The target was a transcriptional antiterminator from Gammaproteobacteria: MYQPLDCDLHDLLEIACMYRYLLRVDLVDGGGFEARALTTHTSAEKEEFFVLEVEDGPCSVRMDRLLAITPLEPGARFGRTELAGKVCAI

The starting binder was a nanobody, numbered sequentially along its chain: EVQLVESGGGVVQPGGSLRLSCAASGFTISNRDLYWYRQAAGIERELIASIKGDGRTLYVDSVKGRFTISRDNSENTMYLQMNSLRAEDTGLYYCASLEIEDLEDGIRVTEYWGQGTLVTVSS

Predicted complex (target, then binder):
Amino acid sequence: MYQPLDCDLHDLLEIACMYRYLLRVDLVDGGGFEARALTTHTSAEKEEFFVLEVEDGPCSVRMDRLLAITPLEPGARFGRTELAGKVCAI
Amino acid sequence: EVQLVESGGGVVQPGGSLRLSCAASGFTISNRDLYWYRQAAGIERELIASIKGDGRTLYVDSVKGRFTISRDNSENTMYLQMNSLRAEDTGLYYCASLEIEDLEDGIRVTEYWGQGTLVTVSS
């Protein structure tokens, strides 16, 4: 069952989208990639996705699959931030 | 056909206020992510405020506390209330929306833009 990401960390993803940061994205399964933050999206099943732009077009990552994000631009408002296991309190 | 039409721009003195409108047609704005951008002369267009489908709002630091984004679903219109205006707020203001379609093996993202409304802050 998907659990929503912590509200402060969700806001941090939204900041990345607002400034369109180029990010290193690390996944909980050990993979990773670089992509530019685009938006967030909630599916009909109430799962939350981080939508990013890669060379081949947009891609989406369910937020519980994110281990960490790291802005690759100088002057970014945050550094490498771990997201895994941090869920929003109800 | 999807259209976004901005209005409400004009000339105002520093410290003044303006309210921008973004009227949508061809789709309903309820539950949609909507955005205000601005473009000053010689600068790339920048996102300044957003309102998510669930009502959450986000602002860049330079406008926090001065600008308020809102929507009126009954009028199918988004607003930007701009207070305490400064010379650096001068620019062309655009509204935008993203449409996200879930595909079997991915997503499609379509961007919709208005034509812009000019705001000039000058003493």
């Amino acid at each position: 069952m998907y659990q929503p990401l912590d509200c402060d960390l969700h806001d941090l993803l939204e900041i990345a989208c607002m400034y369109r940061y180029l990010l290193r994205v690390d996944l909980v399964d050990g993979g990773g990639f670089e992509a530019r933050a685009l938006t967030t999206h909630t599916s009909a099943e109430k799962e939350e996705f981080f939508v990013l732009e890669v060379e081949d077009g947009p891609c989406s990552v369910r937020m519980d699959r994110l281990l960490a994000i790291t802005p690759l631009e100088p002057g970014a408002r945050f550094g490498r931030t771990e997201l895994a296991g941090k869920v929003c309190a109800i | 056909e999807v259209q976004l039409v901005e209005s409400g721009g004009g000339v105002v003195q520093p410290g003044g206020s303006l309210r921008l409108s973004c009227a949508a047609s061809g789709f309903t704005i309820s539950n949609r992510d909507l955005y205000w951008y601005r473009q000053a002369a010689g600068i790339e267009r920048e996102l300044i405020a957003s309102i998510k489908g669930d009502g959450r709002t986000l602002y860049v630091d330079s406008v926090k506390g001065r600008f308020t984004i809102s929507r009126d679903n009954s009028e199918n219109t988004m607003y930007l209330q701009m207070n305490s205006l400064r010379a650096e707020d001068t620019g062309l203001y655009y509204c935008a929306s993203l449409e996200i379609e879930d595909l079997e093996d991915g997503i499609r993202v379509t961007e919709y833009w208005g034509q812009g409304t000019l705001v000039t802050v000058s003493s």

All structures and effects described here were predicted by computation, and none was verified by measurement.

The first variant carried Y59L in CDR2, where the tyrosine had only grazed target M18. Engineered into the starting sequence, the mutation preserved predicted binding. Leucine made equally slight contact with M18, which suggested that this side chain contributed little. A hydrogen bond appeared between binder Y37 and target R20, but the starting design remained the parent sequence.

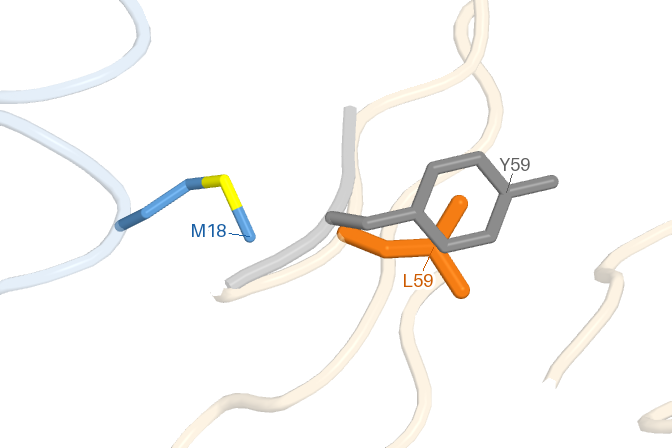
Y59L beside target M18, with the old side chain in gray, the new one in orange and the target in blue. Dashes in these pictures mark polar contacts in a single prediction; a bond that most other predictions lack is treated as absent in the text.

In CDR3, D102L replaced an aspartate that lay against target H41 and hydrogen-bonded to it. Computed against the parent sequence, the outcome was flat for binding, and the mutation was set aside. Leucine touched target H41 and F49, and binder K52 gained a hydrogen bond to the backbone of target T40. These gains may have roughly repaid the lost polar contact.

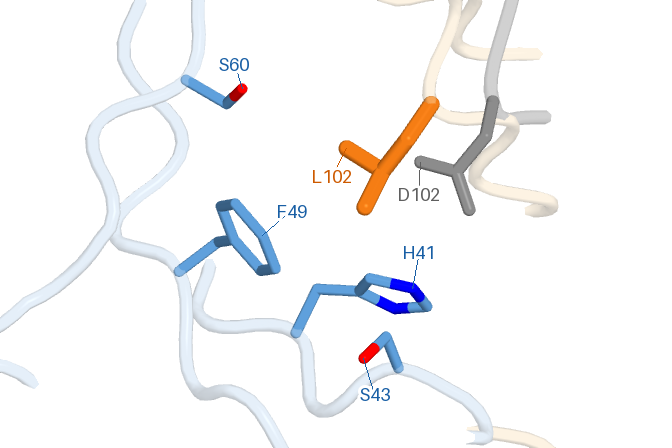
D102L with target H41, S43, F49 and S60.

L58F changed a CDR2 leucine that rested on E14 and M18, in a helical part of the target. Of the parent sequence and the variant, the better predicted binder was the variant, which became the new parent. Phenylalanine kept those contacts and reached target D11, probably because its broad ring covered more of the helix. Binder Y37 also gained a hydrogen bond to target R20.

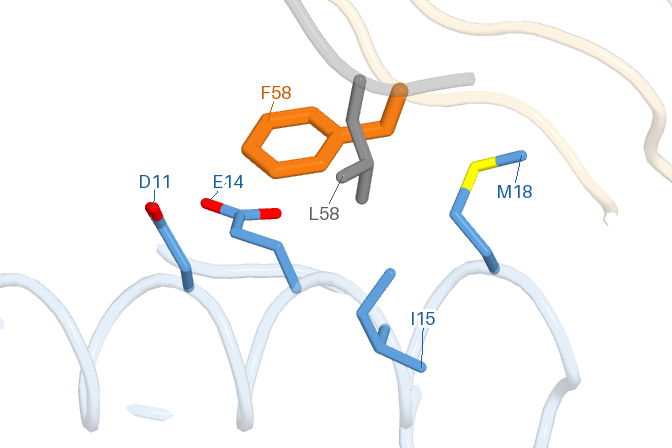
L58F with target D11, E14, I15 and M18.

D33I+D102G replaced a CDR1 aspartate that brushed target T39 and T40, along with the CDR3 aspartate bonded to target H41. The pair seemed to diminish predicted affinity greatly and was dropped. Isoleucine remained at the margin, glycine made no lasting contact, and binder R56 lost its salt bridge to target E14. Glycine may have left H41 less well covered and loosened the loop, although neither mutation was tested alone.

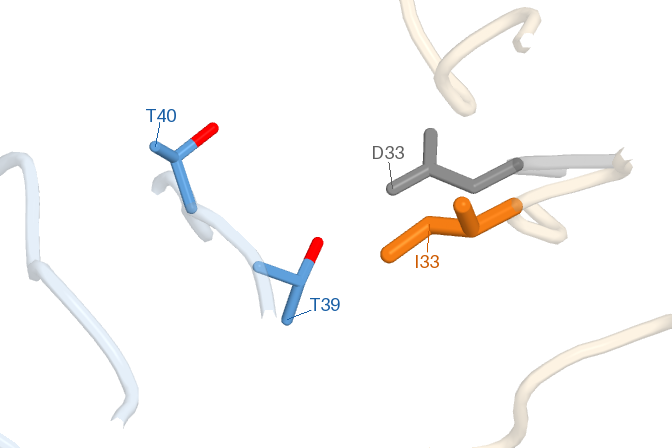
D33I with target T39 and T40.

K52R exchanged a CDR2 lysine that lay along target E14, formed a salt bridge with it and hydrogen-bonded to target T39 and T40. With K52R, modelled binding weakened sharply, so lysine stayed. Arginine retained the interactions with E14 but not those with the threonines. Positive charge alone was apparently insufficient: the compact ammonium group of lysine may have fitted between helix and strand in a way that the flat guanidinium group could not.

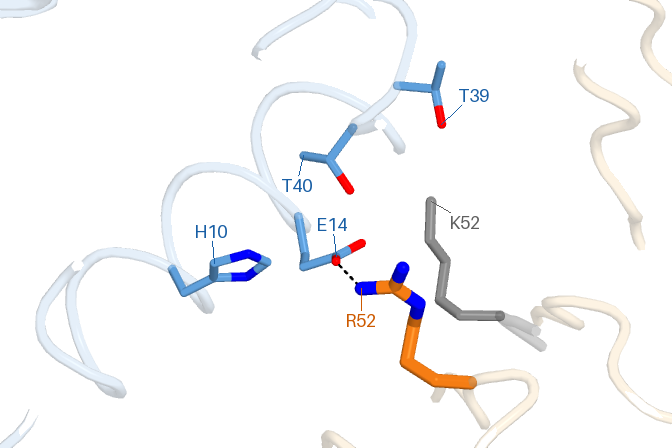
K52R with target H10, E14, T39 and T40.

S50Y+K52R combined the same lysine replacement with a change to a CDR2 serine that scarcely met target M18. It appeared that the pair left predicted affinity lower, and the parent sequence stood. Tyrosine still only skimmed M18, while arginine kept just the salt bridge to target E14. The nanobody shifted, with its Y35 and L47 trading contacts at target T39 and M18 for R20, its F58 meeting target Y19, and its R56 losing a hydrogen bond to target H10. The new arrangement presumably could not make up for the missing lysine.

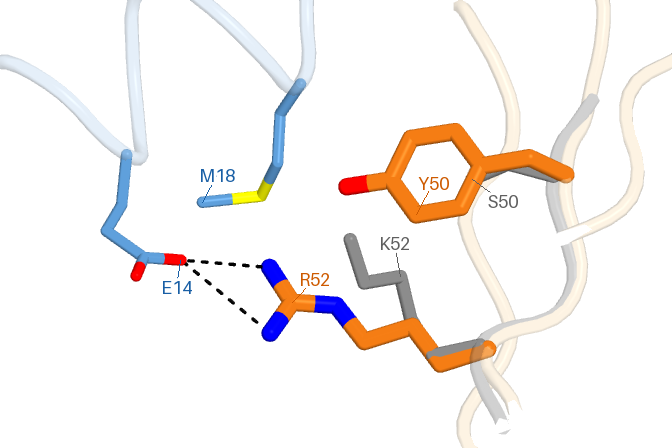
S50Y+K52R near target E14 and M18, with the old binder laid onto the new pose.

F58M put a flexible side chain in place of the ring spanning target D11, E14 and M18. Introduced into the parent sequence, the mutation loosened predicted binding and was not kept. Methionine touched E14 and M18 but missed D11, and binder K52 no longer lay closely against E14. The ring may therefore have both covered the helix and helped to seat the lysine.

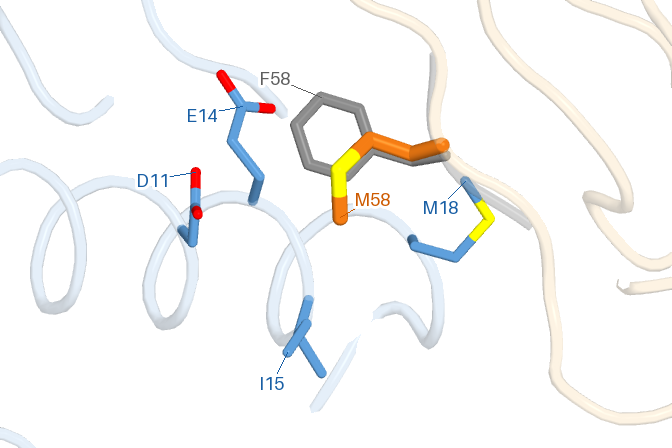
F58M with target D11, E14, I15 and M18.

K52H altered the lysine that linked target E14 with T39 and T40. Relative to the parent sequence, the computed outcome was strongly negative for binding, and the variant was discarded. Histidine hardly reached E14, and binder R56 lost its salt bridge to target D11. Being shorter and mostly uncharged at neutral pH, histidine probably supplied neither the reach nor the charge of lysine.

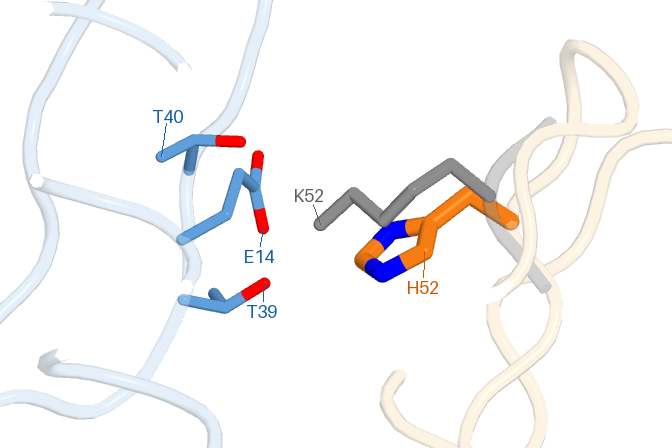
K52H with target E14, T39 and T40.

F58K placed a positive charge where phenylalanine had covered target D11, E14 and M18. Of the two sequences, the parent was predicted to bind better and was retained. The new lysine formed a salt bridge with D11 and touched E14 and M18, and binder V60 also met M18. However, binder K52 lost its packing and salt bridge with E14, and binder R56 its hydrogen bond to target H10. An extra cation may have disturbed those already serving this acidic patch.

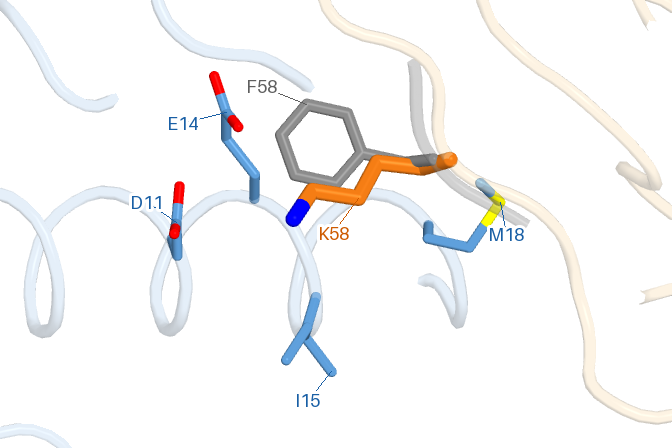
F58K with target D11, E14, I15 and M18.

I107A shortened a CDR3 isoleucine that sat on the target strand residues V51, P58 and S60. The mutation seemed to reduce modelled affinity and was left behind. Alanine made only a main-chain hydrogen bond to the backbone of P58, while binder I100 gained contact with target T39. Neither appeared to compensate for the lost side-chain packing.

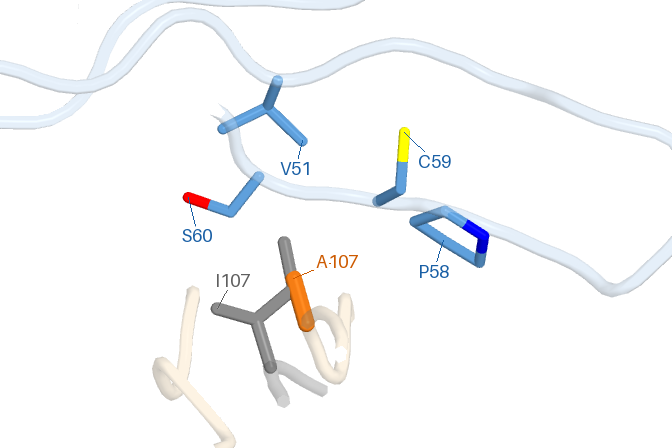
I107A with target V51, P58, C59 and S60.

D102L+I107V changed both the aspartate at target H41 and the isoleucine on target V51, P58 and S60. With these mutations, predicted binding improved, and the variant became the parent sequence. Leucine lay against target H41 and F49, valine against target P58, C59 and S60, and binder I100 against target T39. Nonpolar side chains of these sizes seemed to suit the strands. D102L had been neutral in an earlier background and I107V was never tested alone, so the gain could not be assigned to either.

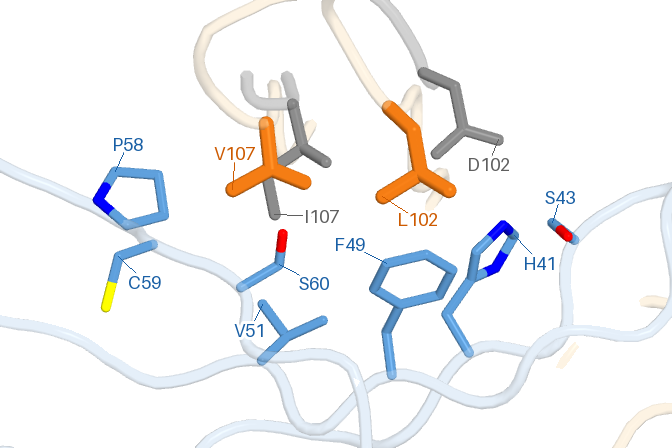
D102L+I107V with target H41, F49, V51, P58, C59 and S60.

R56S+F58Y removed a CDR2 arginine that hydrogen-bonded to target H10 and formed salt bridges with D11 and E14, and added a hydroxyl to the ring over target D11, E14 and M18. The pair appeared to leave expected affinity far lower and was rejected. The nanobody could not be placed reliably, so no new contacts could be read. Loss of the salt bridges was a plausible cause, though the effect of tyrosine was not isolated.

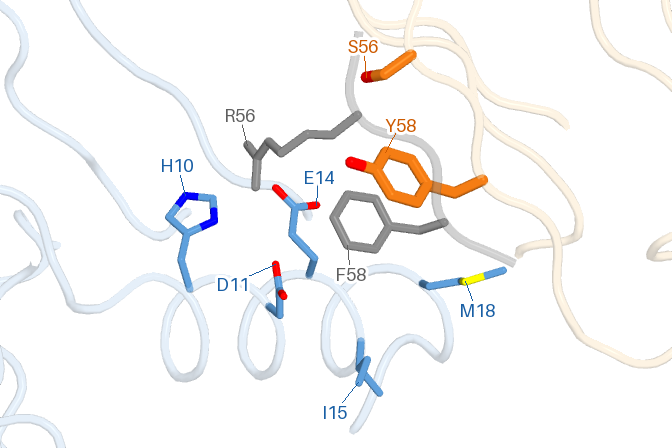
R56S+F58Y with target H10, D11, E14 and M18.

F58L restored the original leucine in place of the ring on target D11, E14 and M18. Built into the current parent sequence, the mutation loosened computed binding, and phenylalanine stayed. Leucine again reached only E14 and M18, although binder V60 gained contact with M18. The reversal supported the inference that the wider reach of the ring mattered.

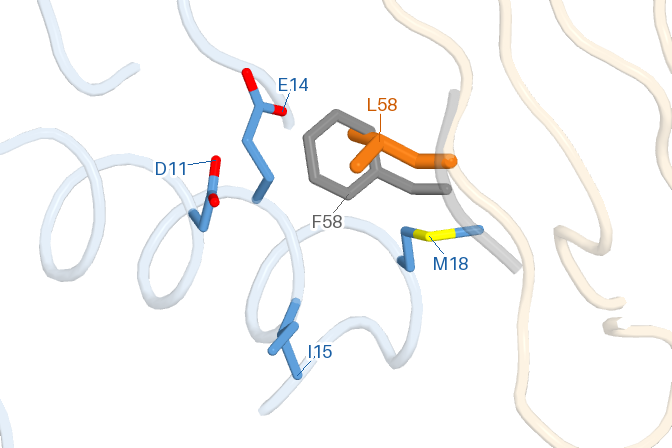
F58L with target D11, E14, I15 and M18.

R56M substituted a long, neutral side chain for the arginine that engaged target H10, D11 and E14. Computed against the parent sequence, the result was strongly negative for binding, and the mutation was dropped. No dependable binding pose emerged. Length without charge or hydrogen-bond donors was apparently inadequate beside these carboxylates.

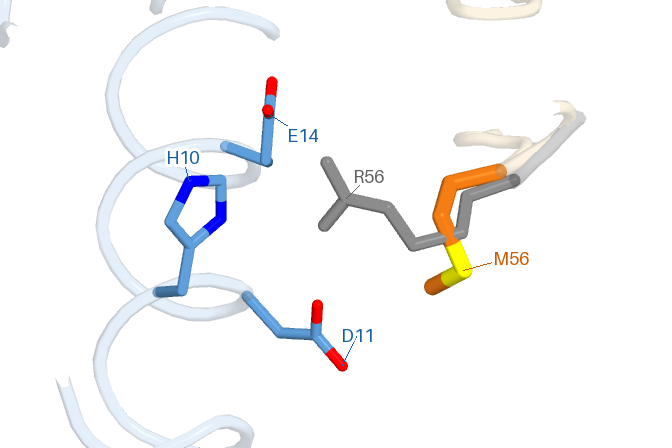
R56M near target H10, D11 and E14, with the variant laid onto the earlier design's pose.

R56N offered a short, polar amide in place of the same arginine at target H10, D11 and E14. Between parent and variant, the better predicted binder was by far the parent, which was kept. The position of the nanobody was again uncertain. Asparagine can donate hydrogen bonds, so the result suggested a need for the charge of arginine, probably together with its reach.

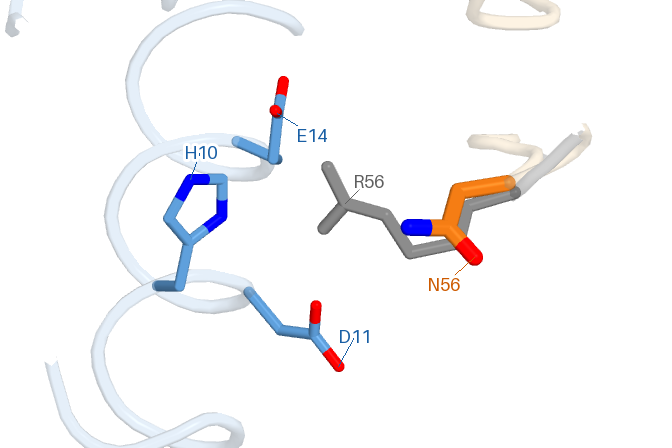
R56N near target H10, D11 and E14, with the variant superimposed on the earlier design's pose.

In CDR1, Y35R replaced a tyrosine that hydrogen-bonded to target T39. The mutation seemed to enhance predicted affinity and was carried forward. Arginine bonded instead to the backbone of target L38, and binder V60 gained contact with target M18. A long, flexible donor may have been well suited to an available carbonyl on this strand.

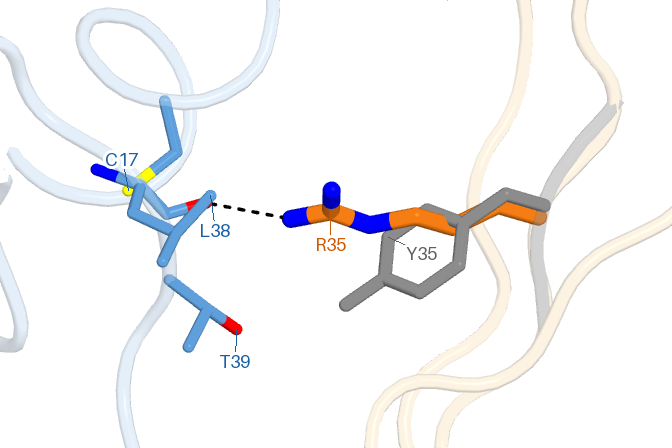
Y35R with target C17, L38 and T39.

The best design, Y35R+L58F+D102L+I107V, had a confidently modelled interface and was predicted to bind far better than the starting nanobody: EVQLVESGGGVVQPGGSLRLSCAASGFTISNRDLRWYRQAAGIERELIASIKGDGRTFYVDSVKGRFTISRDNSENTMYLQMNSLRAEDTGLYYCASLEIELLEDGVRVTEYWGQGTLVTVSS

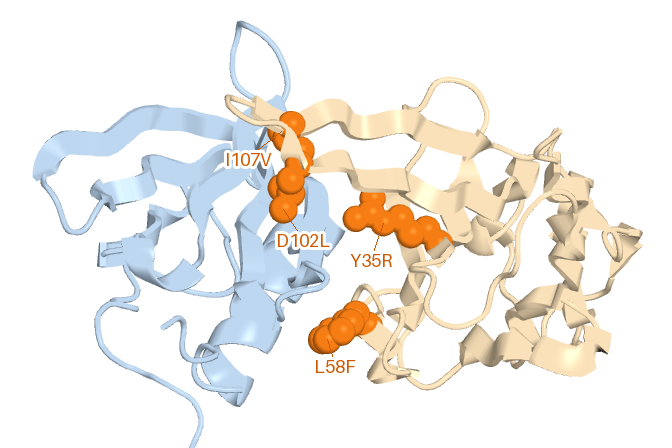
The final complex, with the target in pale blue, the binder in pale orange and the side chains that differ from the start as orange spheres.

At the target's acidic helix, the predictions favored a precise arrangement of CDR2. Binder position 52 called for lysine, linking target E14 to T40, and position 56 for arginine, engaging target H10, D11 and E14. Position 58 did best with a phenylalanine ring across target D11, E14 and M18. Nearby, the binder's framework residues L47, V60 and D61 together contacted target M18, Y19 and R77, although they were never varied.

Along the target's strands, the predictions favored arginine at binder position 35, donating a hydrogen bond to the backbone of target L38, and nonpolar packing from CDR3. There, the preferred combination was binder L102 on target H41 and F49 with binder V107 on target P58, C59 and S60, flanked by the binder's unchanged L98, I100 and V109.

The predictions argued against arginine or histidine at binder position 52, neutral residues at 56, leucine, methionine or lysine at 58, alanine at 107, and the D33I+D102G pair. Overall they favored keeping the existing positive charges exactly placed and extending the packing around them, over crowding another cation onto the acidic patch.